The target is the NIF system FeS cluster assembly NifU N-terminal domain-containing protein from Rhabditida.

Target sequence: MAFRLVPSTVRALSCPKVPLVTSTAKYHEKVIDHYENPRNVGALDKNDPNVGTGIVGAPACGDVMKLQIKVDENGKIVDAKFKTFGCGSAIASSSLATEWIRGKTIEYAGSIKNDQIAKELCLPPVKLHCSMLAQDAIEAALKDYKKKQGTKETAAGGESN

Starting binder sequence: PSEKEEMIAIFRKYLLKMFKKMGKEELFEKKADKFLKKVEAGEFDEDLYEEVLEEFADEEEEIRKVMSDVLDMLLDFLENQ

All structures and changes in binding described here are computed predictions, not measurements.

The first trial changes methionine 73 to tryptophan, in the binder's fourth helix. The variant is predicted to bind far less strongly. Met73 lies against the target's Ile55, Lys66, Lys83 and Phe85, whereas with tryptophan no reliable bound structure emerges. A flexible methionine can bend to fit among these residues, and a rigid double ring presumably cannot.

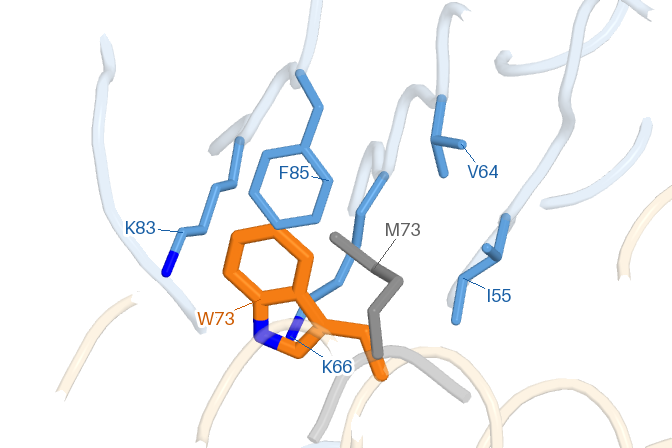
Methionine 73 to tryptophan, laid onto the earlier pose near Ile55, Lys66, Lys83 and Phe85, with the old side chain gray, the new one orange and target residues blue. Dashes in these pictures mark polar contacts in a single prediction; the description keeps to bonds found in a majority of the models.

Trial 2 changes lysine 13 to phenylalanine, in the first helix. Predicted engagement of the target stays about the same. Lys13 hydrogen-bonds to the backbone of the target's Pro59 and Ala60. The ring gives up those bonds but rests along the loop from Pro59 to Gly62, so added packing may offset the loss. The working design keeps lysine.

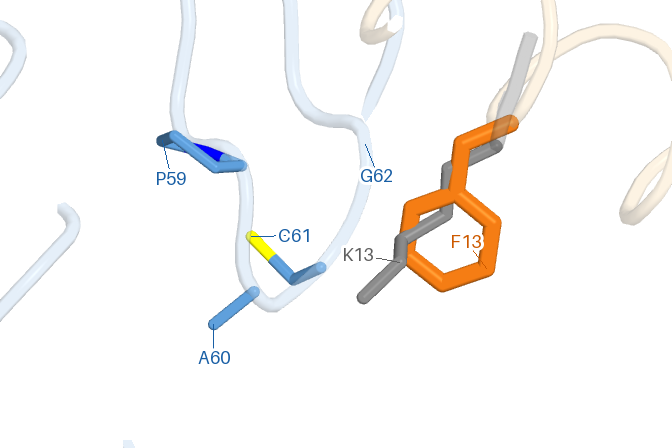
Lysine 13 to phenylalanine, with target Pro59, Ala60, Cys61 and Gly62.

Trial 3 changes aspartate 69 to leucine, in the fourth helix. The predicted outcome is a large loss of affinity. Asp69 forms a salt bridge with the target's Lys83 and touches Phe85. Leucine has no charge to offer the lysine, which may be why the variant cannot be placed on the target with confidence.

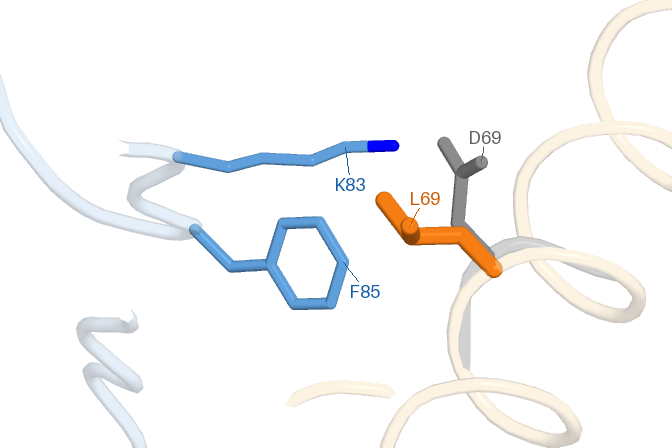
Aspartate 69 to leucine, laid onto the earlier pose beside target Lys83 and Phe85.

Trial 4 changes methionine 73 to phenylalanine. Set against the working design, its computed affinity comes out far behind. As with tryptophan, no dependable complex is found. The space between the target's Ile55 and Phe85 appears to suit a slim, adaptable chain better than an aromatic ring.

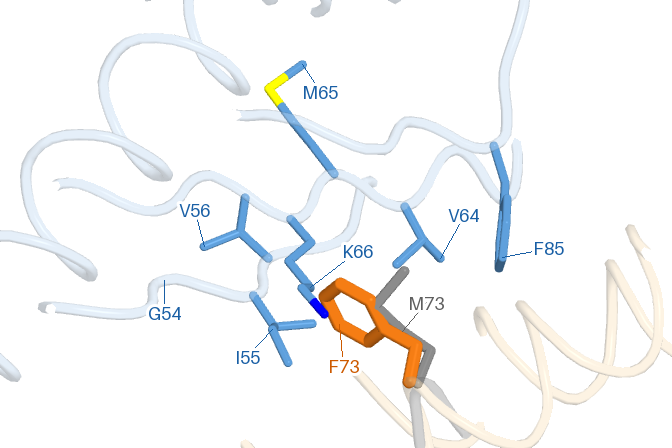
Methionine 73 to phenylalanine, laid onto the earlier pose near target Ile55, Val64, Lys66 and Phe85.

Trial 5 changes aspartate 69 to glutamine. Predicted affinity for the target falls. Gln69 still touches the target's Phe85, but the salt bridge to Lys83 is gone. A neutral polar group seems a poor substitute for the negative charge.

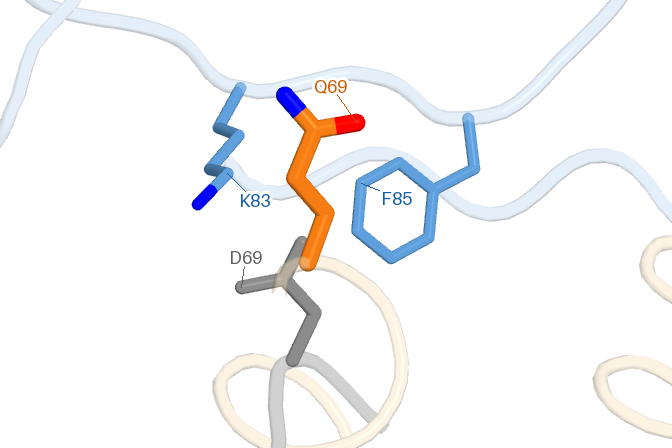
Aspartate 69 to glutamine, with target Lys83 and Phe85.

Trial 6 changes isoleucine 10 to alanine, in the first helix. The target is expected to find this binder a much tighter partner. Ile10 presses on the target's Gly57, Ala58, Pro59 and Gly62, while alanine touches only Gly57. The binder's Ala9 now reaches Pro59, and Lys13 loses its hydrogen bond to that residue. One reading is that the branched side chain crowds this stretch of target, and trimming it lets the helix settle. Ala10 enters the working design.

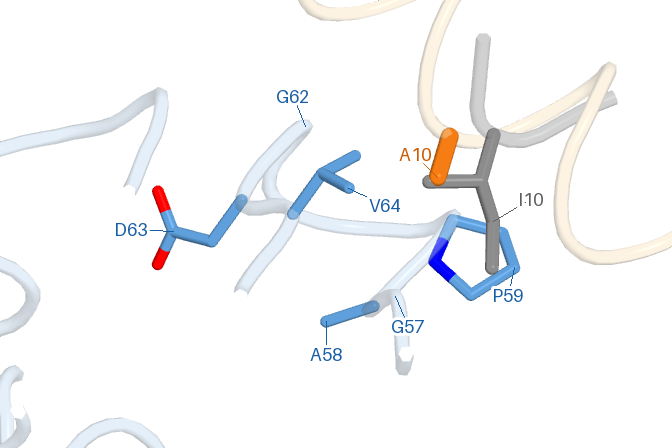
Isoleucine 10 to alanine, with target Gly57, Ala58, Pro59 and Gly62.

Trial 7 changes the neighbouring alanine 9 to lysine. The variant is expected to bind about as strongly. Both side chains touch the target's Pro59, and the longer, charged one finds no additional partner. Ala9 stays.

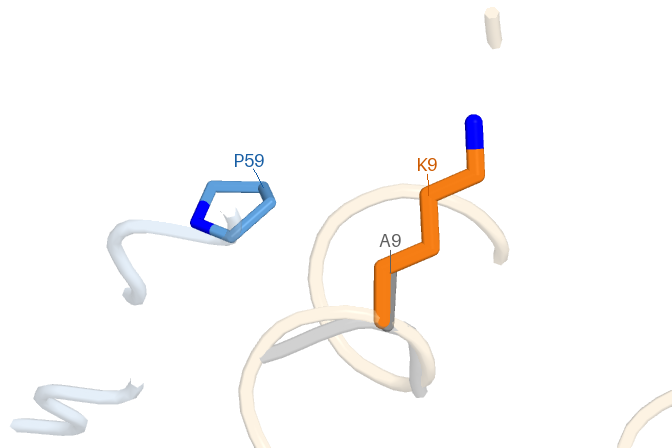
Alanine 9 to lysine, with target Pro59.

Trial 8 changes aspartate 69 to methionine. Modelled engagement of the target wanes. Methionine keeps the contact with the target's Phe85 but loses both the packing and the salt bridge with Lys83. A flexible nonpolar chain apparently cannot make up for the missing charge pair.

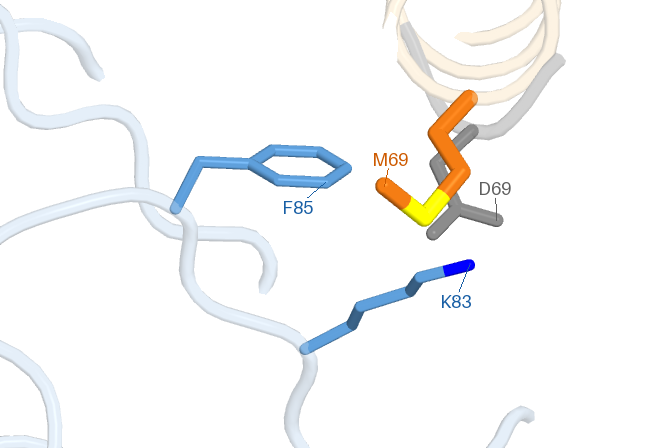
Aspartate 69 to methionine, with target Lys83 and Phe85.

Trial 9 changes glutamate 79 to tyrosine, near the end of the fourth helix. The prediction is a loss of affinity. Glu79 lies against Lys46 in a target loop and forms a salt bridge with it, whereas tyrosine makes no lasting contact. The binder's Asp69 also stops packing against Lys83. Here too, a target lysine seems to need an acidic partner.

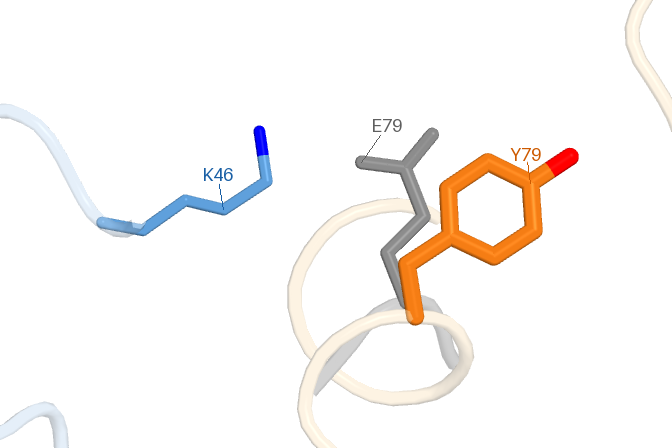
Glutamate 79 to tyrosine, with target Lys46.

Trial 10 changes tyrosine 14 to glutamine, in the first helix. Its predicted affinity comes out behind that of the working design. Both residues touch the target's Gly62 and Phe85, but with glutamine the binder's Met73 loses contact with Ile55. A polar amide probably covers this patch less well than a broad ring.

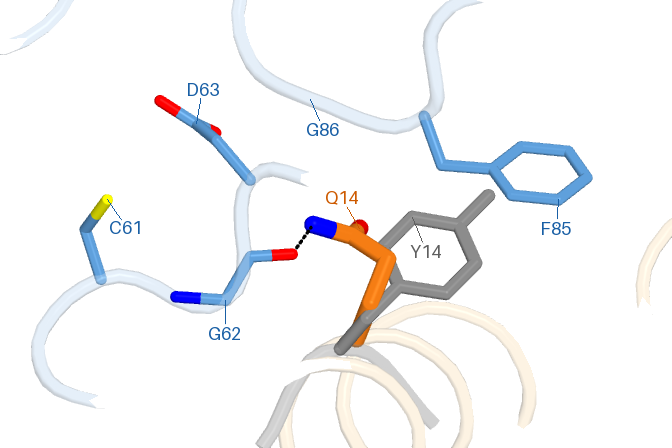
Tyrosine 14 to glutamine, with target Gly62, Phe85 and Gly86.

Trial 11 changes tyrosine 14 to phenylalanine. Computed affinity rises. Phe14 keeps the contacts with the target's Gly62 and Phe85 and adds Gly86. Tyrosine's hydroxyl shows no hydrogen bond to the target, so removing it plausibly lets the ring sit closer to the glycines without burying an unpaired polar group. Phe14 joins Ala10 in the working design.

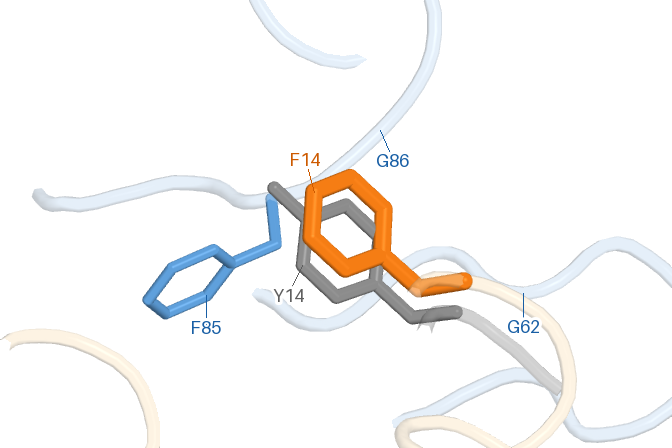
Tyrosine 14 to phenylalanine, with target Gly62, Phe85 and Gly86.

Trial 12 changes glutamate 55 to serine, in the binder's third helix. The target is expected to hold this variant about as tightly as before. Neither side chain makes a stable contact with the target, which fits the lack of effect. Glu55 is retained.

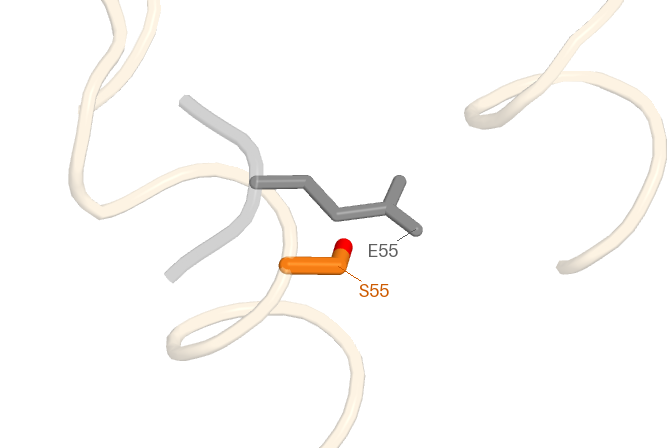
Glutamate 55 to serine, with no target residue close enough to draw.

Trial 13 changes methionine 18 to glutamate, in the first helix. The variant is predicted to bind less strongly. Neither residue touches the target consistently, and elsewhere the binder gains contacts, Lys13 with the target's Cys61 and Asn80 with Thr53. The contacts do not explain this result.

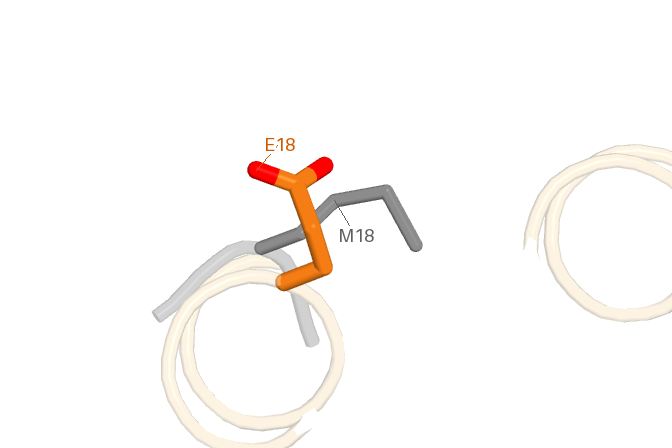
Methionine 18 to glutamate, with no target residue close enough to draw.

Trial 14 changes asparagine 80 to methionine, at the end of the fourth helix. Predicted engagement of the target intensifies. Asn80 only grazes the target's Lys46 and Thr53, while methionine settles against Thr53. Its longer, nonpolar chain likely extends the packing along this strand. The working design takes on Met80.

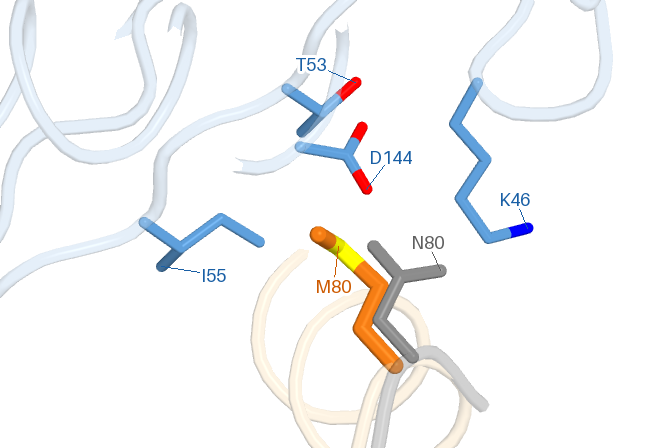
Asparagine 80 to methionine, with target Lys46, Thr53 and Ile55.

Trial 15 changes phenylalanine 77 to leucine, also in the fourth helix. The computed outcome is a loss of affinity. Leucine still touches the target's Ile55, and the binder's Met80 now reaches it too, but Met7 loses contact with Val64. The larger ring may cover Ile55 better or help hold the first and fourth helices in position.

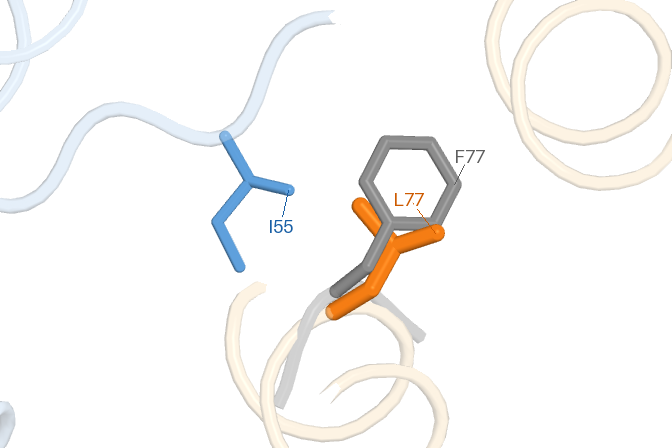
Phenylalanine 77 to leucine, with target Ile55.

Trial 16 changes phenylalanine 14 to glutamine. In predicted affinity, the variant trails the working design. Gln14 still touches the target's Gly62 and Phe85 and gains a hydrogen bond to the Gly62 backbone, but it loses Gly86. Elsewhere in the binder, Lys13 bonds to the target's Ala60 backbone, Met18 meets Phe85, and Ala9 leaves Pro59. The new interactions seem not to repay the loss of the ring, in keeping with trial 10.

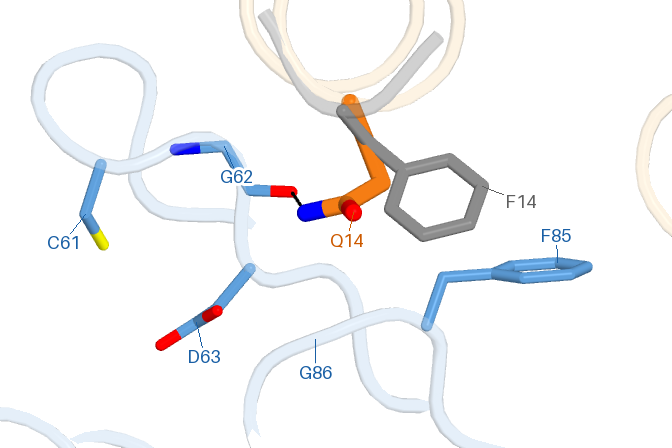
Phenylalanine 14 to glutamine, with target Gly62, Phe85 and Gly86.

Trial 17 changes aspartate 69 to phenylalanine. Predicted affinity falls sharply. The ring touches the target's Phe85 but gives up both the packing and the salt bridge with Lys83. Every replacement tried here removes the charge and fares worse, which points to the salt bridge as this position's main contribution.

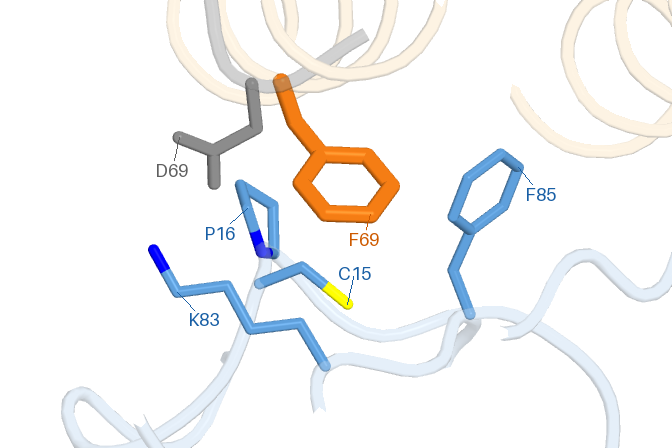
Aspartate 69 to phenylalanine, with target Lys83 and Phe85.

The best design overall carries three edits: isoleucine 10 to alanine, tyrosine 14 to phenylalanine and asparagine 80 to methionine. Its complex is modelled with confidence, and it is predicted to bind far more strongly than the starting binder.

Final binder sequence: PSEKEEMIAAFRKFLLKMFKKMGKEELFEKKADKFLKKVEAGEFDEDLYEEVLEEFADEEEEIRKVMSDVLDMLLDFLEMQ

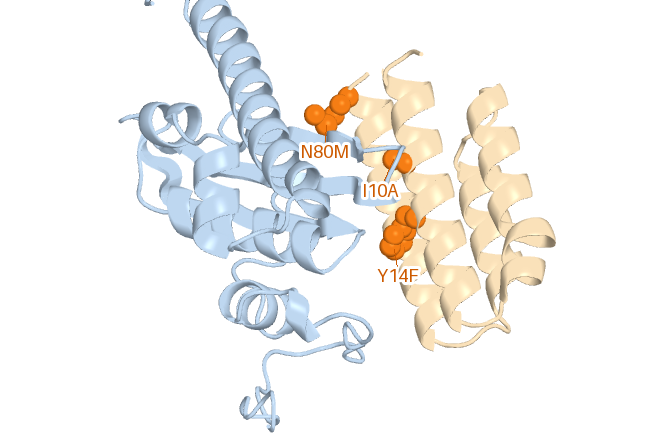
The final complex, with the target pale blue, the binder pale orange and the side chains that differ from the start as orange spheres.

The predictions favor a binder whose first and fourth helices lay well-fitted nonpolar side chains across the target's strands and the loop from Pro59 to Gly62. In the first helix, they favor a small residue at position 10, facing the target's Gly57, and an aromatic ring without a hydroxyl at position 14, against Gly62, Phe85 and Gly86. Met7 and Phe11 add packing, though neither is varied here. Positions 9 and 13 each tolerate a very different side chain.

In the fourth helix, the predictions favor flexible methionine at 73, phenylalanine at 77 over the target's Ile55, and methionine at 80 against Thr53. They also favor acids facing the target's lysines: Asp69 for Lys83 and Glu79 for Lys46, with the untested Asp76 bridging to Lys46 and Lys66. The changes they disfavor are branched bulk at 10, aromatic rings at 73, glutamine at 14, glutamate at 18, a smaller side chain at 77, and loss of the negative charge at 69 or 79.